# Substitutions in a nanobody against a DinB-like protein

The target is a DinB-like domain-containing protein from Ktedonobacter.

Target sequence: MFDTTRKEYLLSLIQSEHARLEALLQPLSQQQMLQSGVAGSWSIKDILAHLTWWEQAMISEIVHGIELDPGLQGEPWSTERANALTVEAKRSTPLAAILSEFTNSYSQIVNMLESLEEKDLASAELFEHLANNTGRHYAEHRQMIESWLSL

Starting nanobody, numbered sequentially along the chain: QVQLQESGGGLVQAGGSLRLSCAASERTLSILAVGWFRQAPGREREFLAQIYWKSGSTYYAESVKDRTTISRDNAKNTVYLEMNNLNADDTGIYFCAARYFGRRPTVDGFSYWGQGTQVTVSS

Every structure and binding outcome described here was computed, not measured.

## 1. K54Y

With K54Y in CDR2, the design ranked far lower than the starting nanobody, which remained the parent. The lysine had hydrogen-bonded to the backbone of target I62 and V63 and lain against V63 and H64. The tyrosine variant had no reliable binding pose. Backbone carbonyls near a helix end suit a flexible, positively charged donor, which a rigid ring probably could not replace.

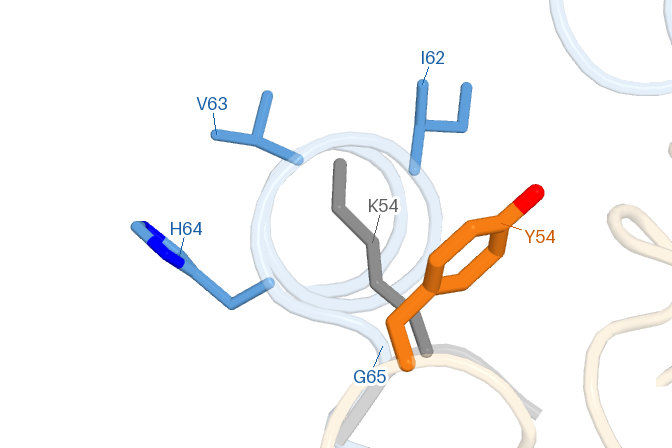
K54Y overlaid on the parent's pose near target I62, V63, H64 and G65, with the old side chain gray, the new one orange and target residues blue. Each close-up shows one of several predicted models, with close polar atoms joined by dashes; the description keeps to bonds found in a majority of the models.

## 2. P105K

Predicted affinity fell with P105K in CDR3, and the parent was kept. The proline had only grazed target E67, and the lysine found no lasting partner despite that nearby acid. Proline may have mattered more for shaping the loop than for touching the target.

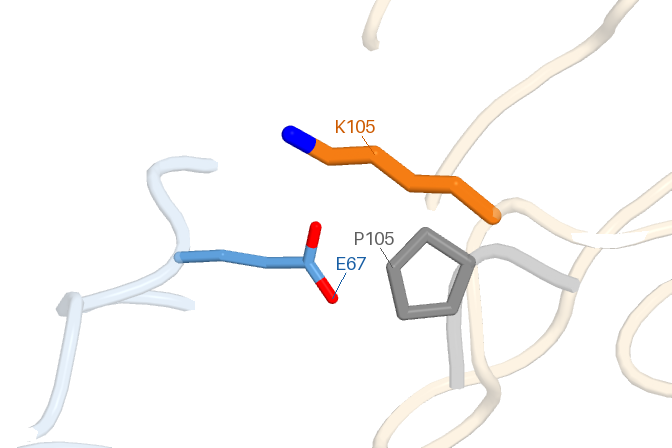
P105K beside target E67.

## 3. S55N

S55N in CDR2 ranked higher and became the parent. The serine had hydrogen-bonded to the backbone of target G65, whereas the asparagine rested against that residue. Binder L32 and Y52 both gained contact with target I66, while binder K54 lost its packing against H64. The closer nonpolar fit around I66 plausibly outweighed the lost hydrogen bond.

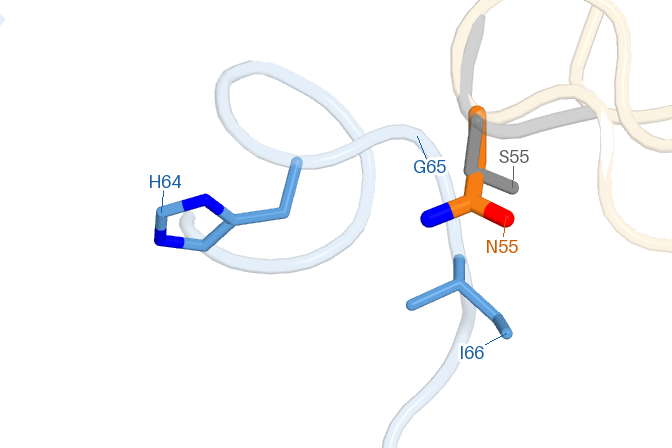
S55N with target H64, G65 and I66.

## 4. L29F/Y100P

The pair L29F/Y100P raised predicted affinity and was carried forward. In CDR1, F29 kept the leucine's contacts with target D120 and L126 and also reached L116, as suits a larger hydrophobic side chain. In CDR3, P100 lay against target E125 just as tyrosine had, and may have stiffened the loop. Binder S30 lost its hydrogen bond to target S123. Neither substitution was tested alone, so the gain belongs to the pair.

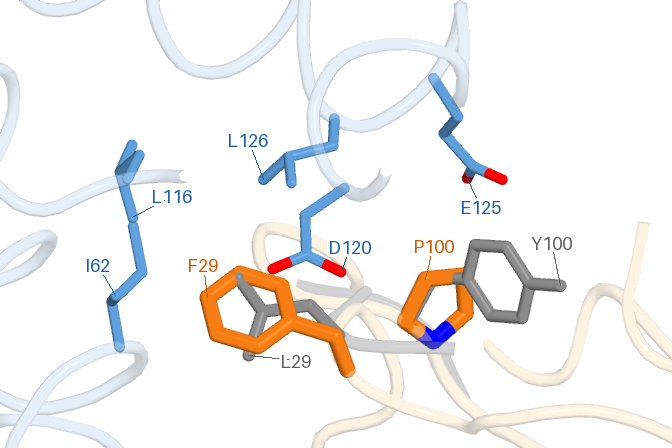
L29F and Y100P among target I62, L116, D120, E125 and L126.

## 5. K54R/F101V

K54R/F101V left the ranking essentially unchanged and was not adopted. R54 still hydrogen-bonded to the target backbone, at E61 and I62 instead of I62 and V63, consistent with a preference for a long, positive donor. In CDR3, F101 had covered target E61, I62 and L126, while the smaller valine met E125, L126 and H129. Binder N55 gained a hydrogen bond to the backbone of target H64. Both substitutions may have been tolerated, or their effects may have cancelled.

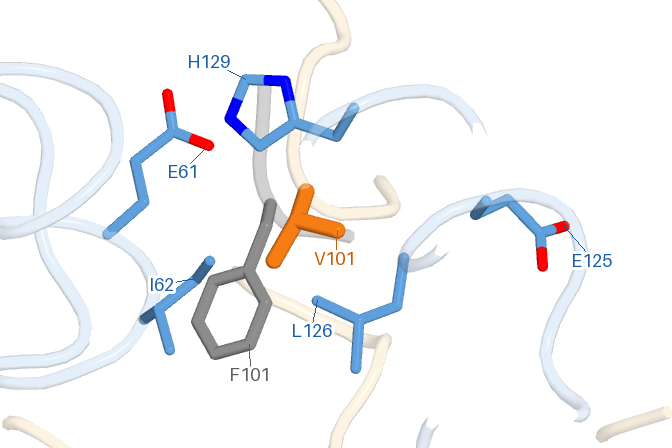
F101V with target E61, I62, E125, L126 and H129.

## 6. Y52F/P100L

Predicted affinity dropped sharply with Y52F/P100L, so the parent stayed. In CDR2, Y52 had lain against target I66 and E67 and hydrogen-bonded to E67, while binder P100 had touched E125. The variant could not be placed with confidence. Phenylalanine lacks the hydroxyl that bonds to the acid, and leucine lacks proline's rigidity; either could have been responsible.

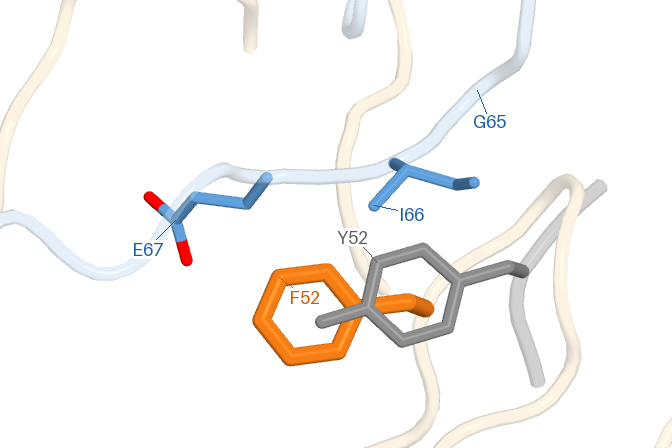
Y52F beside target G65, I66 and E67.

## 7. Y52R/R103P

Y52R/R103P ranked far below the parent and was discarded. It removed the tyrosine ring from target I66 and E67, along with the salt bridge between R103 in CDR3 and target E125. No dependable pose emerged, and the cost could not be divided between the substitutions.

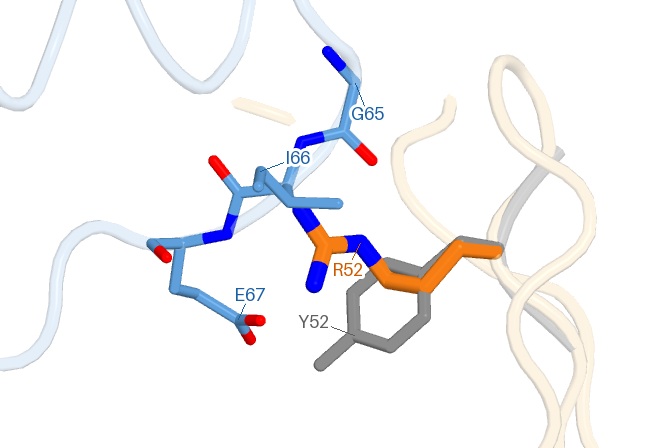
Y52R overlaid on the parent's pose near target G65, I66 and E67.

## 8. G102D

G102D in CDR3 caused a large fall in predicted affinity and was set aside. The glycine had hydrogen-bonded through its backbone to target E61, and the variant had no convincing pose. Aspartate probably crowded this close approach and brought negative charge toward target E61 and E125.

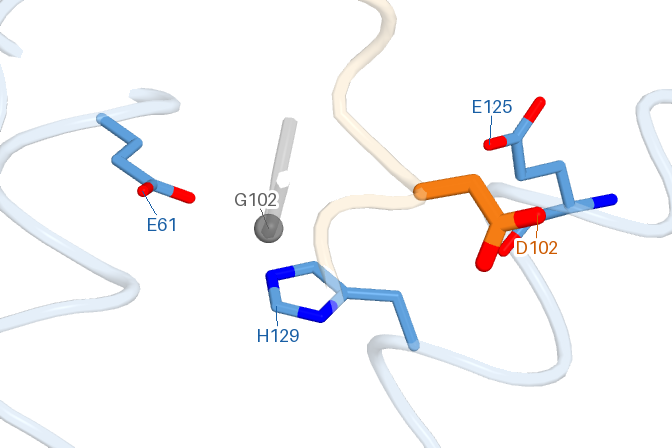
G102D overlaid on the parent's pose near target E61, E125 and H129.

## 9. N55G

The N55G design ranked lower, leaving asparagine in the parent. Where N55 had rested against target G65, glycine only brushed H64 and G65. Binder L32 and Y52 lost their contacts with target I66, although binder S30 regained its hydrogen bond to S123. As in design 3, the ranking tracked the packing on I66, suggesting that asparagine helped seat the neighbouring residues.

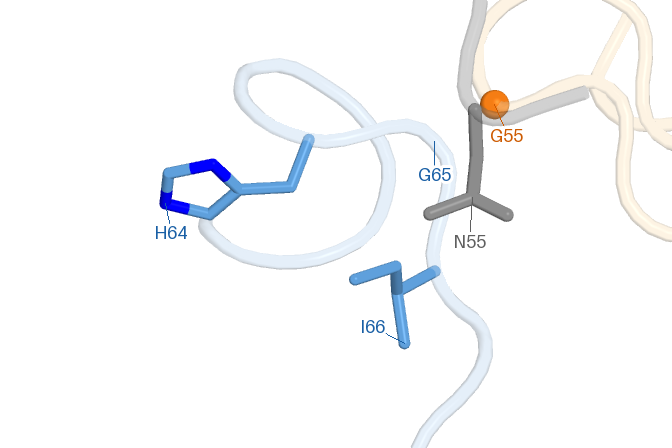
N55G with target H64, G65 and I66.

## 10. R99Q

Predicted affinity fell steeply with R99Q in CDR3, and the parent was retained. The arginine had formed a salt bridge with target E67, and without it the pose became uncertain. Glutamine can donate hydrogen bonds but is shorter and neutral, so this site probably needed arginine's charge, its reach or both.

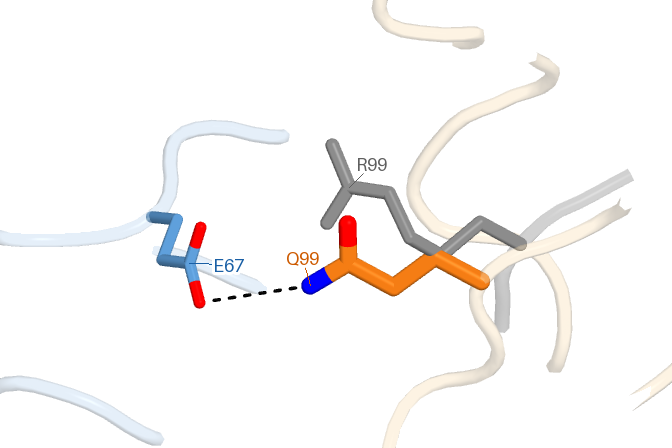
R99Q beside target E67.

## 11. V107A

V107A in CDR3 ranked about level with the parent and was not kept. Neither valine nor alanine made lasting contact with the target, which probably explains the indifference. Binder P105 gained contact with target W77, to no evident benefit.

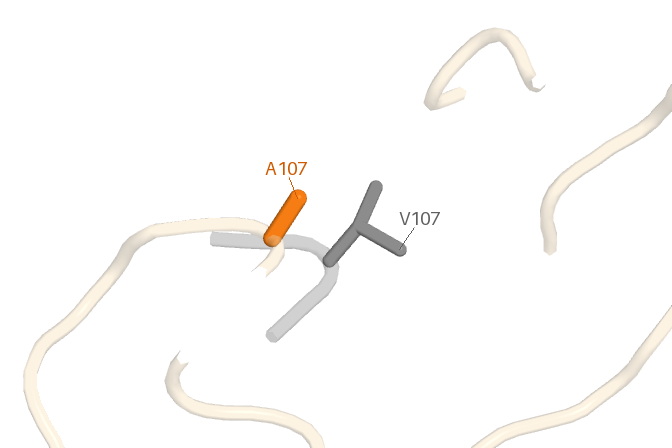
V107A, with no target residue close enough to be drawn.

## 12. S30R/N55L

The S30R/N55L design ranked much lower, and the parent stood. In CDR1, S30 had touched target L126, while binder N55 had rested on G65. The variant lacked a trustworthy pose. A long, charged arginine may have suited the leucine surface poorly, or the branched L55 may have fitted badly against the target loop.

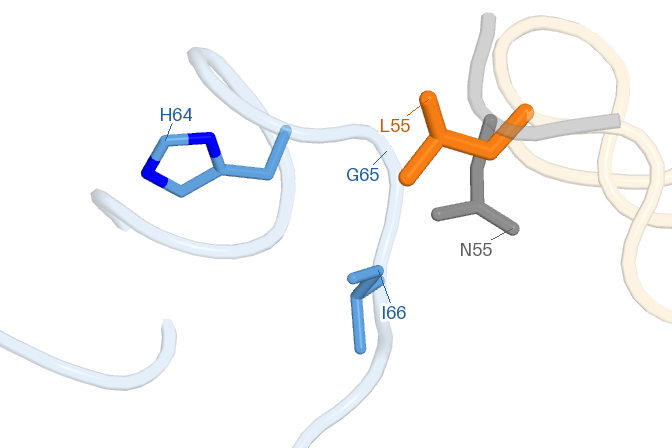
N55L with target H64, G65 and I66.

## 13. R27Q/S30I

Predicted affinity rose with R27Q/S30I, making this design the new parent. Both positions lie in CDR1. R27 had made no persistent contact, whereas glutamine settled against target S123. I30 touched target L126 as serine had, but offered a hydrophobic surface better matched to leucine. Binder K54 lost its hydrogen bond to the backbone of target V63. Either substitution, or both, could have supplied the gain.

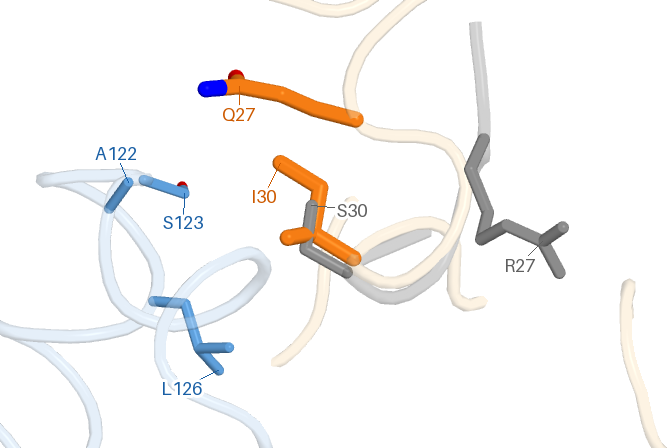
S30I and R27Q with target A122, S123 and L126.

## 14. Q27R/Y52R

Q27R/Y52R ranked far lower and did not replace the parent. The restored R27 only skimmed target S123. R52 formed a salt bridge with target E67 but gave up the tyrosine's packing on I66 and E67. Binder F101 gained target H129, yet F29 lost L116, and both F29 and I30 lost L126.

Earlier parents had carried R27, which made Y52R the likelier cause, though it was not isolated. A new salt bridge did not make up for what was lost elsewhere.

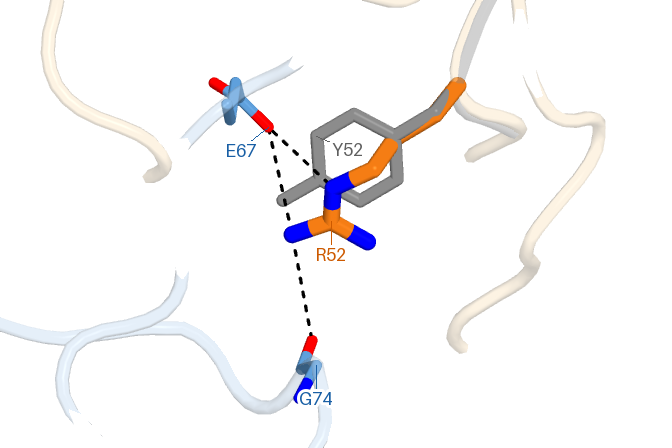
Y52R near target E67 and G74, with the parent overlaid on the new pose.

## 15. Y52F/Y112N

With Y52F/Y112N, predicted affinity fell a long way, so the parent was unchanged. F52 still lay against target E67 but lost the hydrogen bond and the I66 contact. In CDR3, Y112 had hydrogen-bonded to target E125, while the shorter asparagine made no stable contact. Binder R104 gained salt bridges with target E61 and E67, but binder Q27, F29 and L32 lost S123, L126 and I66, respectively. Again, added charge pairs did not rescue a design that had lost hydrogen bonds and packing.

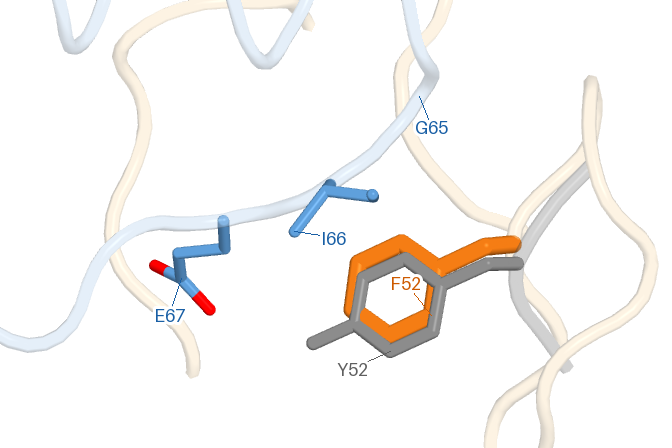
Y52F with target G65, I66 and E67.

## 16. I30Y/R99H

I30Y/R99H ranked far beneath the parent and was dropped. Binder I30 had touched target L126 and R99 had paired with E67, but the variant gave no credible pose. Histidine is short and mostly neutral, so the result echoed R99Q, although the bulky Y30 may also have contributed.

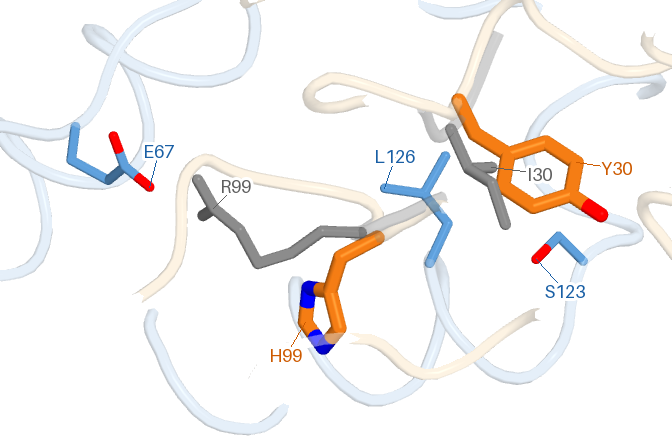
I30Y and R99H overlaid on the parent's pose near target E67, S123 and L126.

## The resulting nanobody

Design 13 was the best overall. It carried R27Q/L29F/S30I/S55N/Y100P, ranked far higher than the start and had a confidently predicted interface.

Final sequence: QVQLQESGGGLVQAGGSLRLSCAASEQTFIILAVGWFRQAPGREREFLAQIYWKNGSTYYAESVKDRTTISRDNAKNTVYLEMNNLNADDTGIYFCAARPFGRRPTVDGFSYWGQGTQVTVSS

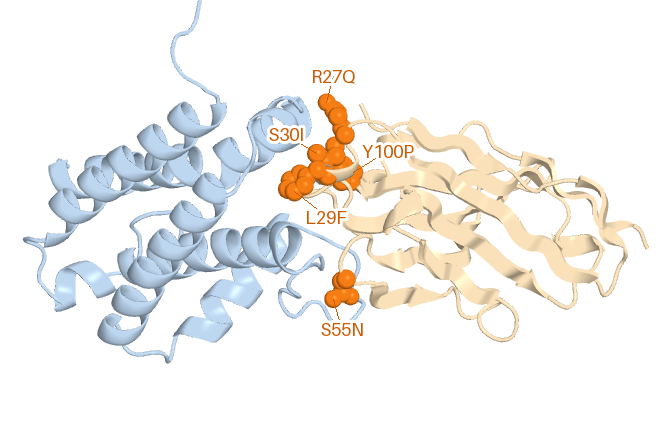
The final complex, with the target pale blue, the binder pale orange and side chains that differ from the start as orange spheres.

## What this target wants

Along target E61 to E67, the predictions favor specific polar contacts supported by close packing. Target E67 is best served by arginine at binder position 99 and tyrosine at 52, whose ring joins L32 against target I66. Position 54 suits a long, positive donor to the target backbone, 55 favors asparagine over serine or glycine, and glycine at 102 lets the binder backbone approach target E61.

Around target L116 and L126, the favored designs offer hydrophobic side chains, with F29, I30 and F101, while Q27 rests on target S123. Target E125 pairs with binder R103 and Y112 and lies against P100. Support for these choices is less direct, since they were changed only in pairs.

The predictions argue against tyrosine at 54, aspartate at 102, lysine in place of P105 and loss of R99. Every design that replaced Y52 also ranked far lower, though each carried a second substitution. Extra salt bridges are not expected to help when they come at the cost of packing on target I66 and L126.